The surface covered by this minibinder lay on the large ribosomal subunit protein eL31, from Bilateria. It consisted mostly of loops, with some helix and strand, and mixed exposed phenylalanines with lysines, arginines and histidines.

Target sequence: MAKPKGERKGKSAINEVVTREYTVNLHKRLHGVGFKKRAPRAIKEIRKFAEKQMGTPDVRVDTRLNKFLWSKGVRNVPFRVRVRLSRRRNDDEDSAHKLFTLVTYVPVASIKGLQTENVDASQE

Starting binder: HLNIVEQIEKLIAELEVVVNMIRASDSEEEKDRLEKIAEKIYYATRDLVMEIIDDPKYDGEVKMFLGMLESLLRML

Predicted structure:
Amino acid sequence: MAKPKGERKGKSAINEVVTREYTVNLHKRLHGVGFKKRAPRAIKEIRKFAEKQMGTPDVRVDTRLNKFLWSKGVRNVPFRVRVRLSRRRNDDEDSAHKLFTLVTYVPVASIKGLQTENVDASQE
Amino acid sequence: HLNIVEQIEKLIAELEVVVNMIRASDSEEEKDRLEKIAEKIYYATRDLVMEIIDDPKYDGEVKMFLGMLESLLRML
């Protein structure tokens, strides 16, 4: 398949960095998970979600998100969580991957009605 | 025929009974069996709470039910 002449330059580097906010339905994703595994599984499910949404296998979870997911104990994981997924460049030249995704917790008073939102990539 | 609030209340009452049985048991095999029963009740309860979690009509009840669930599971 032929592409336009040459890759356009300048703007593509900025467009590789993207930030979006999502609501993750943990109740659905943890269906059937035994009590002792629910909070650890919630972290795994968020990692899978982030990899699927951002396309990077290198996913890093912020400690505030981890603390939130464990805040009610290993068994009683919140129903939903608001997260921010930020795909960023990996500065480590030894890394197998040039991009990674940082998952951060977005504290909200009410999660009702929140939709997926793009955050401007230049806003880091 | 129970409305959704009454259904949730019944399930939370059932969960409390099972949690107390777990706490009273000195058999690890019995505790494991009872914990699986508690898991099923907890999931059924969460499914019903999820149906009303966004409905402002039930905001007071949802807050109460979530607190009761948190309290019961911390006993384990």

The binder met this surface chiefly through its second and third helices. Each mutant was made from the best design so far, the incumbent, and compared with it. All structures, and all verdicts on whether binding rose, fell or held steady, came from computation rather than measurement.

## E70Y/L73A

In the binder's third helix, Glu70 formed a salt bridge with target Lys72, while Leu73 lay against target Phe35, Arg75 and Asn76. Were the binder to take on E70Y/L73A, the predicted result would be a large loss of binding. The mutant could not be placed reliably on the target. Losing a complementary charge, a nonpolar contact or both may have been responsible.

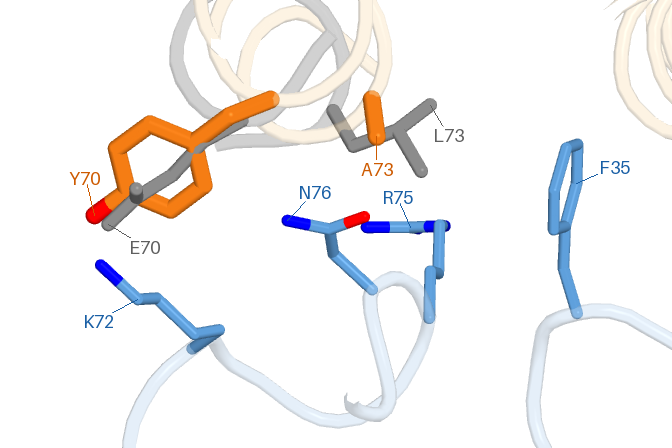
E70Y/L73A beside target Phe35, Lys72, Arg75 and Asn76, with old side chains gray, new ones orange and target residues blue. Each close-up shows one of several predicted models, with close polar atoms joined by dashes; the text goes by what most predictions agree on, which may be fewer bonds.

## E35P/D47E

In the second helix, binder Glu35 touched target Phe35 and paired with Arg75, and binder Asp47 hydrogen-bonded to target His27. Modelled with the target, E35P/D47E seemed a much weaker binder. No dependable arrangement emerged. Proline removes the charge and can distort a helix, although the longer acid at 47 could also have contributed.

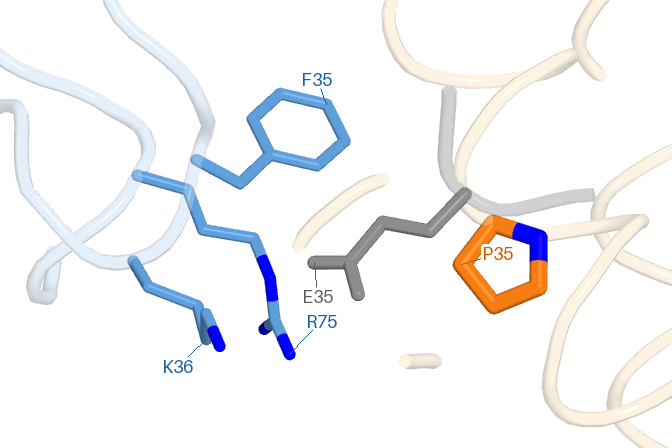
E35P with target Phe35, Lys36 and Arg75.

## D47T/R74S

Besides binder Asp47, the partner of target His27, this mutant altered Arg74, which touched target Lys72 and hydrogen-bonded to the Ser71 backbone. Carrying D47T/R74S, the binder was predicted to be little different from the incumbent, which stayed. Thr47 only grazed target His27 and His31, while Ser74 hydrogen-bonded to Asn76. Either the old contacts mattered little or the new bond compensated.

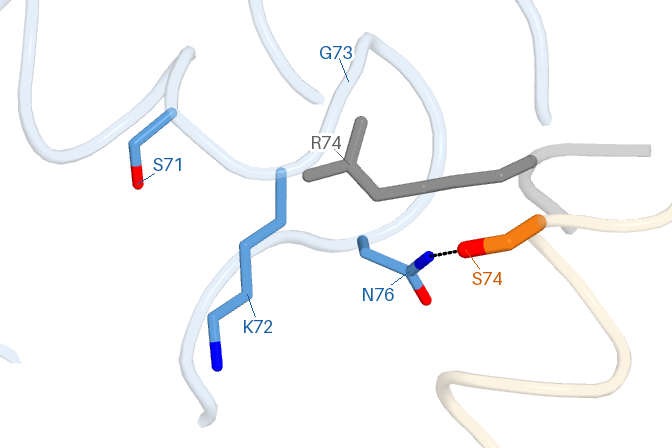
R74S with target Ser71, Lys72, Gly73 and Asn76.

## R74A/L76R

Binder Arg74 reached target Ser71 and Lys72, and the terminal Leu76 rested on target Phe35 and Arg75. With R74A/L76R, the computed interaction was severely undermined. The binder's position became uncertain. Since serine had been tolerated at 74, suspicion fell on Arg76, which replaced a nonpolar contact with positive charge near target Arg75, but the effects were not separated.

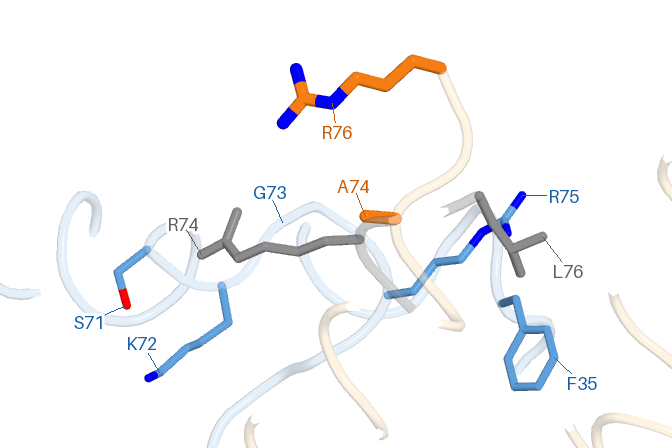
R74A/L76R with target Phe35, Ser71, Lys72, Gly73 and Arg75.

## A38V/E39G

Binder Ala38 sat against target Phe35, while Glu39 lay along Gly34 and Phe35 and hydrogen-bonded to the latter's backbone. The A38V/E39G mutant's predicted affinity decreased sharply. No convincing complex was obtained. Valine may have crowded the ring, while glycine gave up the side-chain hydrogen bond and could have loosened the helix.

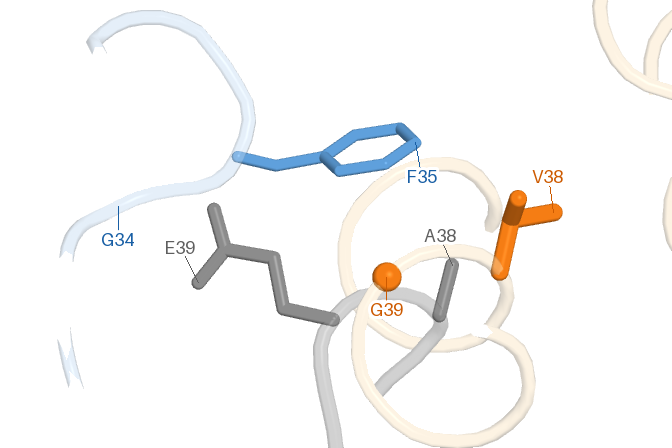
A38V/E39G with target Gly34 and Phe35.

## V49I

Binder Val49, in the second helix, made a nonpolar contact with target Phe79. Were the binder to adopt V49I, essentially no change in binding would be expected, so valine was retained. Isoleucine kept the contact, although binder Arg74 lost its bond to the target Ser71 backbone. The site apparently had room for an extra methylene but gained nothing from it.

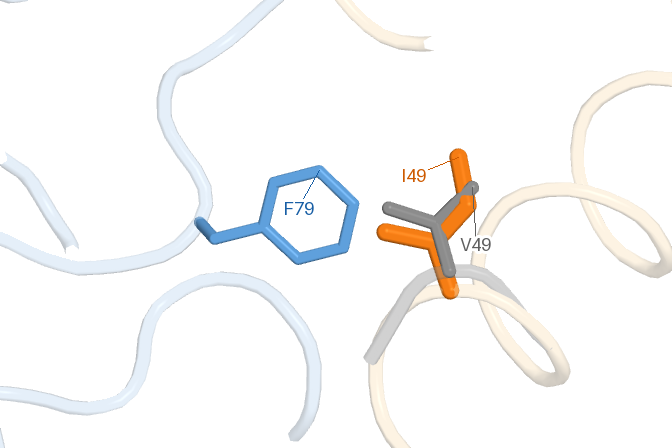
V49I with target Phe79.

## E39L/R46K

Binder Glu39 bonded to the backbone of target Phe35. Binder Arg46 touched target His27 and Phe79, hydrogen-bonded to His27 and the Val77 backbone, and lay near the like-charged Arg38. In the model, E39L/R46K appeared to be a weaker binder. Its placement was too doubtful to yield contacts. Leucine could not reproduce the glutamate's hydrogen bond, and lysine retained the positive charge near Arg38, so either might have contributed.

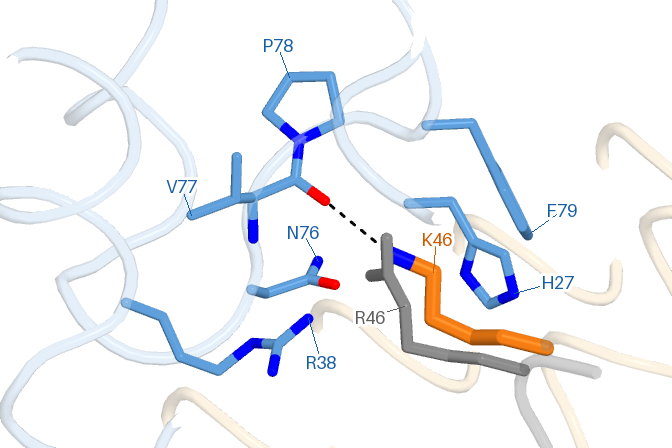
R46K with target His27, Arg38, Asn76, Val77, Pro78 and Phe79.

## H1G/L66K

Binder His1 had no persistent target contact, and Leu66, in the third helix, leaned on target Phe79. Carrying H1G/L66K, the binder was predicted to be much stronger, and it became the incumbent. Gly1 remained free of the target, and Lys66 still touched Phe79, presumably through its aliphatic stem. These contacts did not explain the gain, and neither mutation was tested alone.

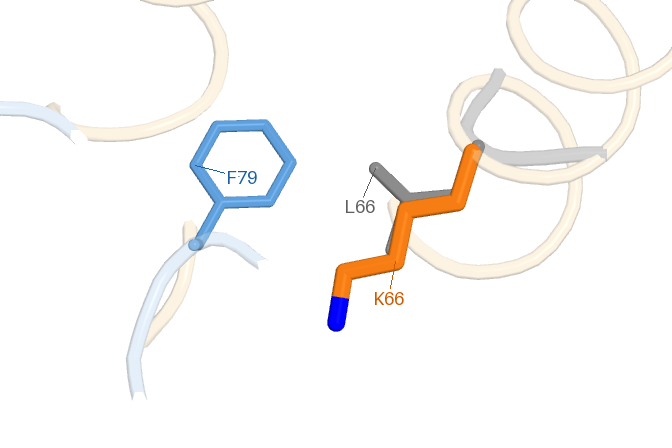
L66K with target Phe79.

## R46I/L73W

Binder Arg46 contacted target His27, Val77 and Phe79, and Leu73 nestled among target Phe35, Arg75 and Asn76. R46I/L73W badly undermined the modelled interaction. The mutant found no well-defined position. Tryptophan may have been too bulky for the leucine's place, or branched isoleucine may have fitted poorly beside His27.

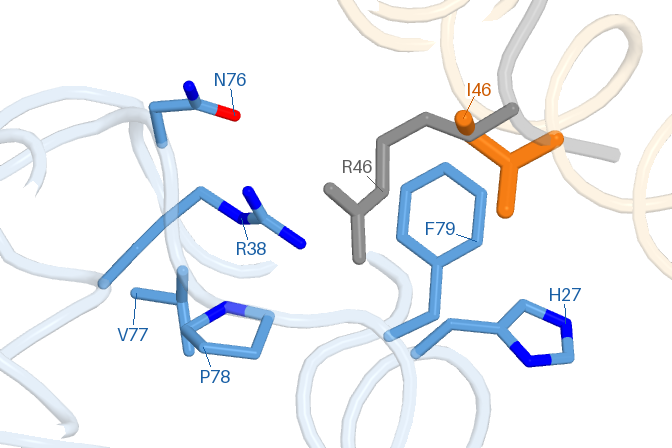
R46I with target His27, Arg38, Asn76, Val77, Pro78 and Phe79.

## M75Q

Binder Met75, at the end of the third helix, made no lasting contact with the target. The M75Q mutant's computed affinity was about maintained, and the incumbent stood. Glutamine likewise stayed clear of the target, which probably explained why the added polarity mattered little.

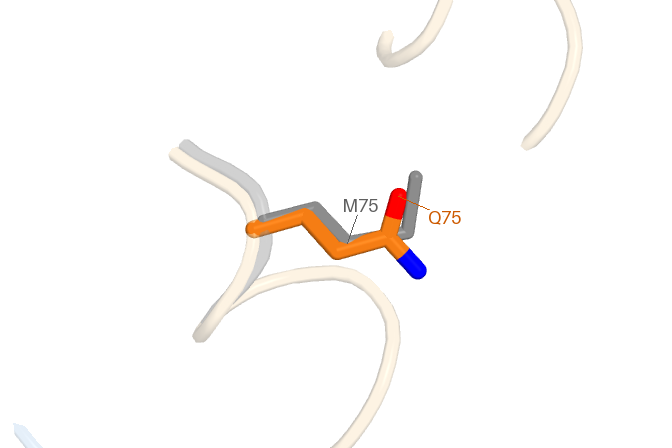
M75Q, with no target residue near enough to be drawn.

## R46E

Binder Arg46 hydrogen-bonded to target His27 and Val77 and touched Phe79, with target Arg38 close by. Were the binder to take on R46E, the predicted result would be improved binding, and this mutant became the incumbent.

Glu46 still touched His27 and Phe79 and now formed a salt bridge with Arg38. Binder Tyr42 settled against Arg38, and Tyr43 against target Leu30, bonding to its backbone. Several links from binder to target were lost: Glu35 to Arg75, Tyr42 to Asn76 and Asp47 to His27. Relief of charge repulsion and closer tyrosine contacts plausibly outweighed them.

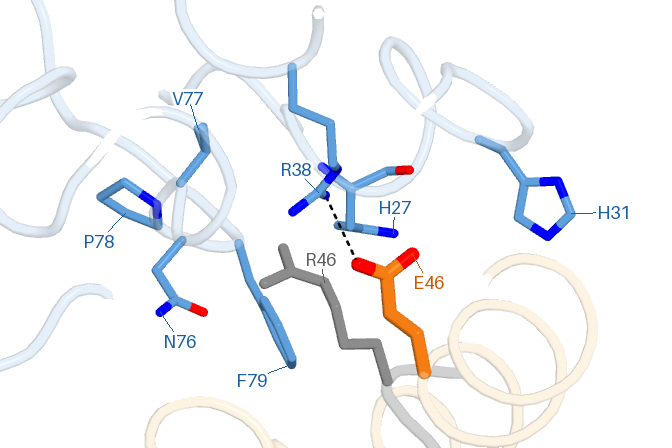
R46E with target His27, His31, Arg38, Asn76, Val77, Pro78 and Phe79.

## E46G/E61D

Binder Glu46 paired with target Arg38 and touched His27 and Phe79, whereas Glu61, in the third helix, had no regular partner on the target. Modelled in the complex, E46G/E61D seemed a stronger binder and took over as incumbent.

Gly46 only brushed His27 and Phe79, and Asp61 remained out of contact. Binder Tyr42 gained a hydrogen bond to Arg38, and Asp47 bonded to His27 through both side chain and backbone, although Ile53 left Phe79. The salt bridge was thus dispensable. Removing the side chain perhaps let the helix approach more closely, but a contribution from E61D could not be excluded.

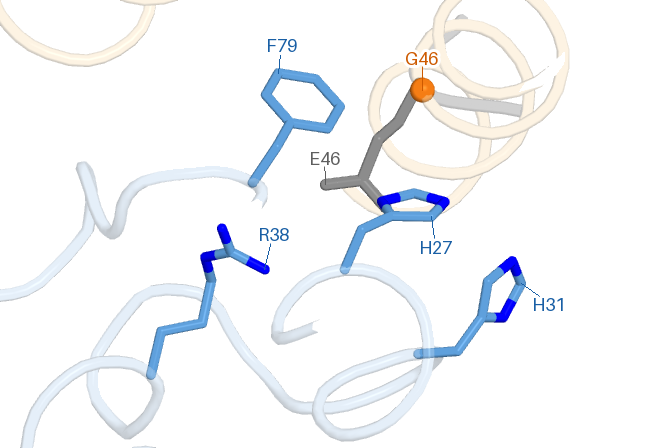
E46G with target His27, His31, Arg38 and Phe79.

## Y43E/E70R

Binder Tyr43 covered target Leu30 through Val33 and Arg38, hydrogen-bonding to Arg38 and the Leu30 and Val33 backbones. Binder Glu70 paired with target Lys72 and contacted Asn76. Carrying Y43E/E70R, the binder was probably weaker than the incumbent, by prediction. Glu43 reached only His31 and the Gly32 backbone, Arg70 put like charge beside Lys72, and binder Tyr42 lost Arg38. Both reduced coverage and repulsion were plausible causes.

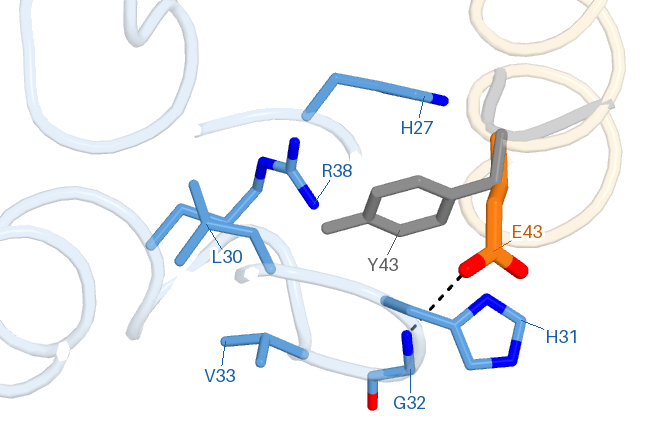
Y43E with target His27, Leu30, His31, Gly32, Val33 and Arg38.

## Y42L/E70T

Binder Tyr42 lay against target Phe35 and Arg38, hydrogen-bonding to the latter, and Glu70 bridged to target Lys72. With Y42L/E70T, the predicted interaction was greatly undermined. Leu42 kept only Phe35, and Thr70 bonded to target Asn76 but left Lys72. Binder Tyr43, Asp47 and Leu73 also shed contacts. Releasing both basic target residues at once may have loosened the interface broadly.

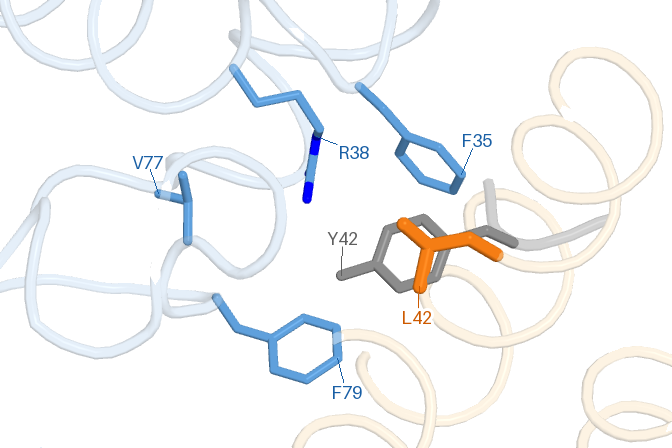
Y42L with target Phe35, Arg38, Val77 and Phe79.

## L73M

Binder Leu73 occupied the space bordered by target Phe35, Arg75 and Asn76. The L73M mutant's expected affinity was roughly unchanged, and leucine was kept. Methionine preserved those contacts and added a backbone hydrogen bond to Arg75, while binder Ile53 regained target Phe79. A flexible nonpolar side chain of similar size apparently served equally well.

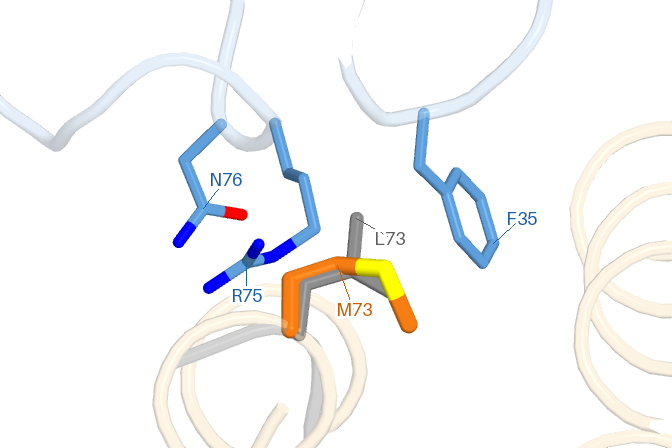
L73M with target Phe35, Arg75 and Asn76.

## Y42Q/E70S

Binder Tyr42 spanned target Phe35 and Arg38, while Glu70 engaged target Lys72 and Asn76. Were the binder to acquire Y42Q/E70S, a loss of binding would be predicted. Gln42 touched Phe35 and kept a hydrogen bond to Arg38, while Ser70 bonded to Asn76 without reaching Lys72. Binder Tyr43 lost target Leu30 and Gly32 but gained His27. The retained Arg38 bond might explain why the decline was milder than with Y42L/E70T, though position 70 differed too.

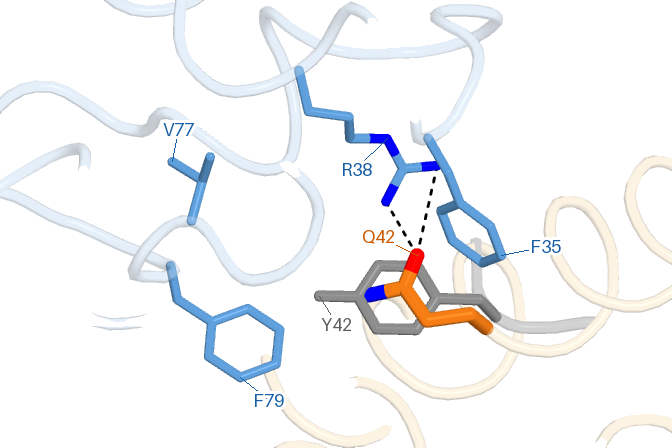
Y42Q with target Phe35, Arg38, Val77 and Phe79.

## What the predictions favored

The best design carried H1G/R46G/E61D/L66K. It was predicted to bind far better than the starting binder, with a confidently modelled interface.

Final binder: GLNIVEQIEKLIAELEVVVNMIRASDSEEEKDRLEKIAEKIYYATGDLVMEIIDDPKYDGDVKMFKGMLESLLRML

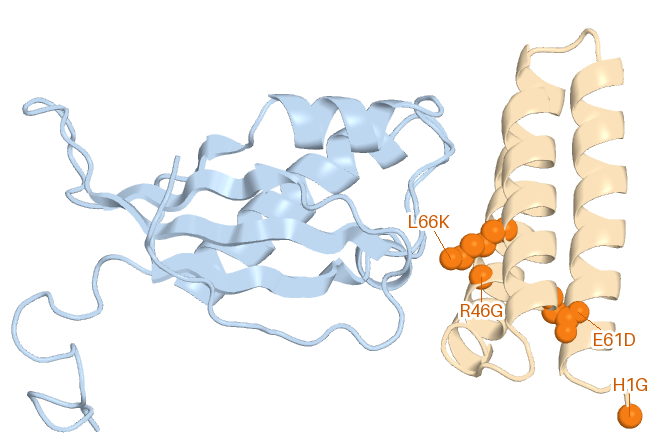
The final complex, with the target pale blue, the binder pale orange and the side chains that differ from the start as orange spheres.

The predictions favored a binder that surrounded both target phenylalanines. Binder Glu35, Ala38, Glu39, Tyr42, Leu73 and Leu76 met Phe35, while Val49, Met50 and Lys66 met Phe79. Medium-sized nonpolar side chains suited positions 49 and 73. Tyrosines at 42 and 43 supplied broad surfaces and hydrogen bonds around target Arg38, and glycine or glutamate was preferred to arginine at neighboring position 46.

Binder acids complemented the basic rim: Glu35 with target Lys36 and Arg75, Asp54 with Arg80, Asp59 with Lys112, and Glu70 with Lys72. The pairings at 54 and 59 went untested, and every mutant lacking Glu70 fared worse, though always alongside another mutation.

With that same caveat about paired mutations, the predictions argued against replacing either tyrosine or Glu39, placing proline at 35, or making 73 very small or very large. They also disfavored positive charge at binder positions 46, 70 and 76, where it would face the target's own.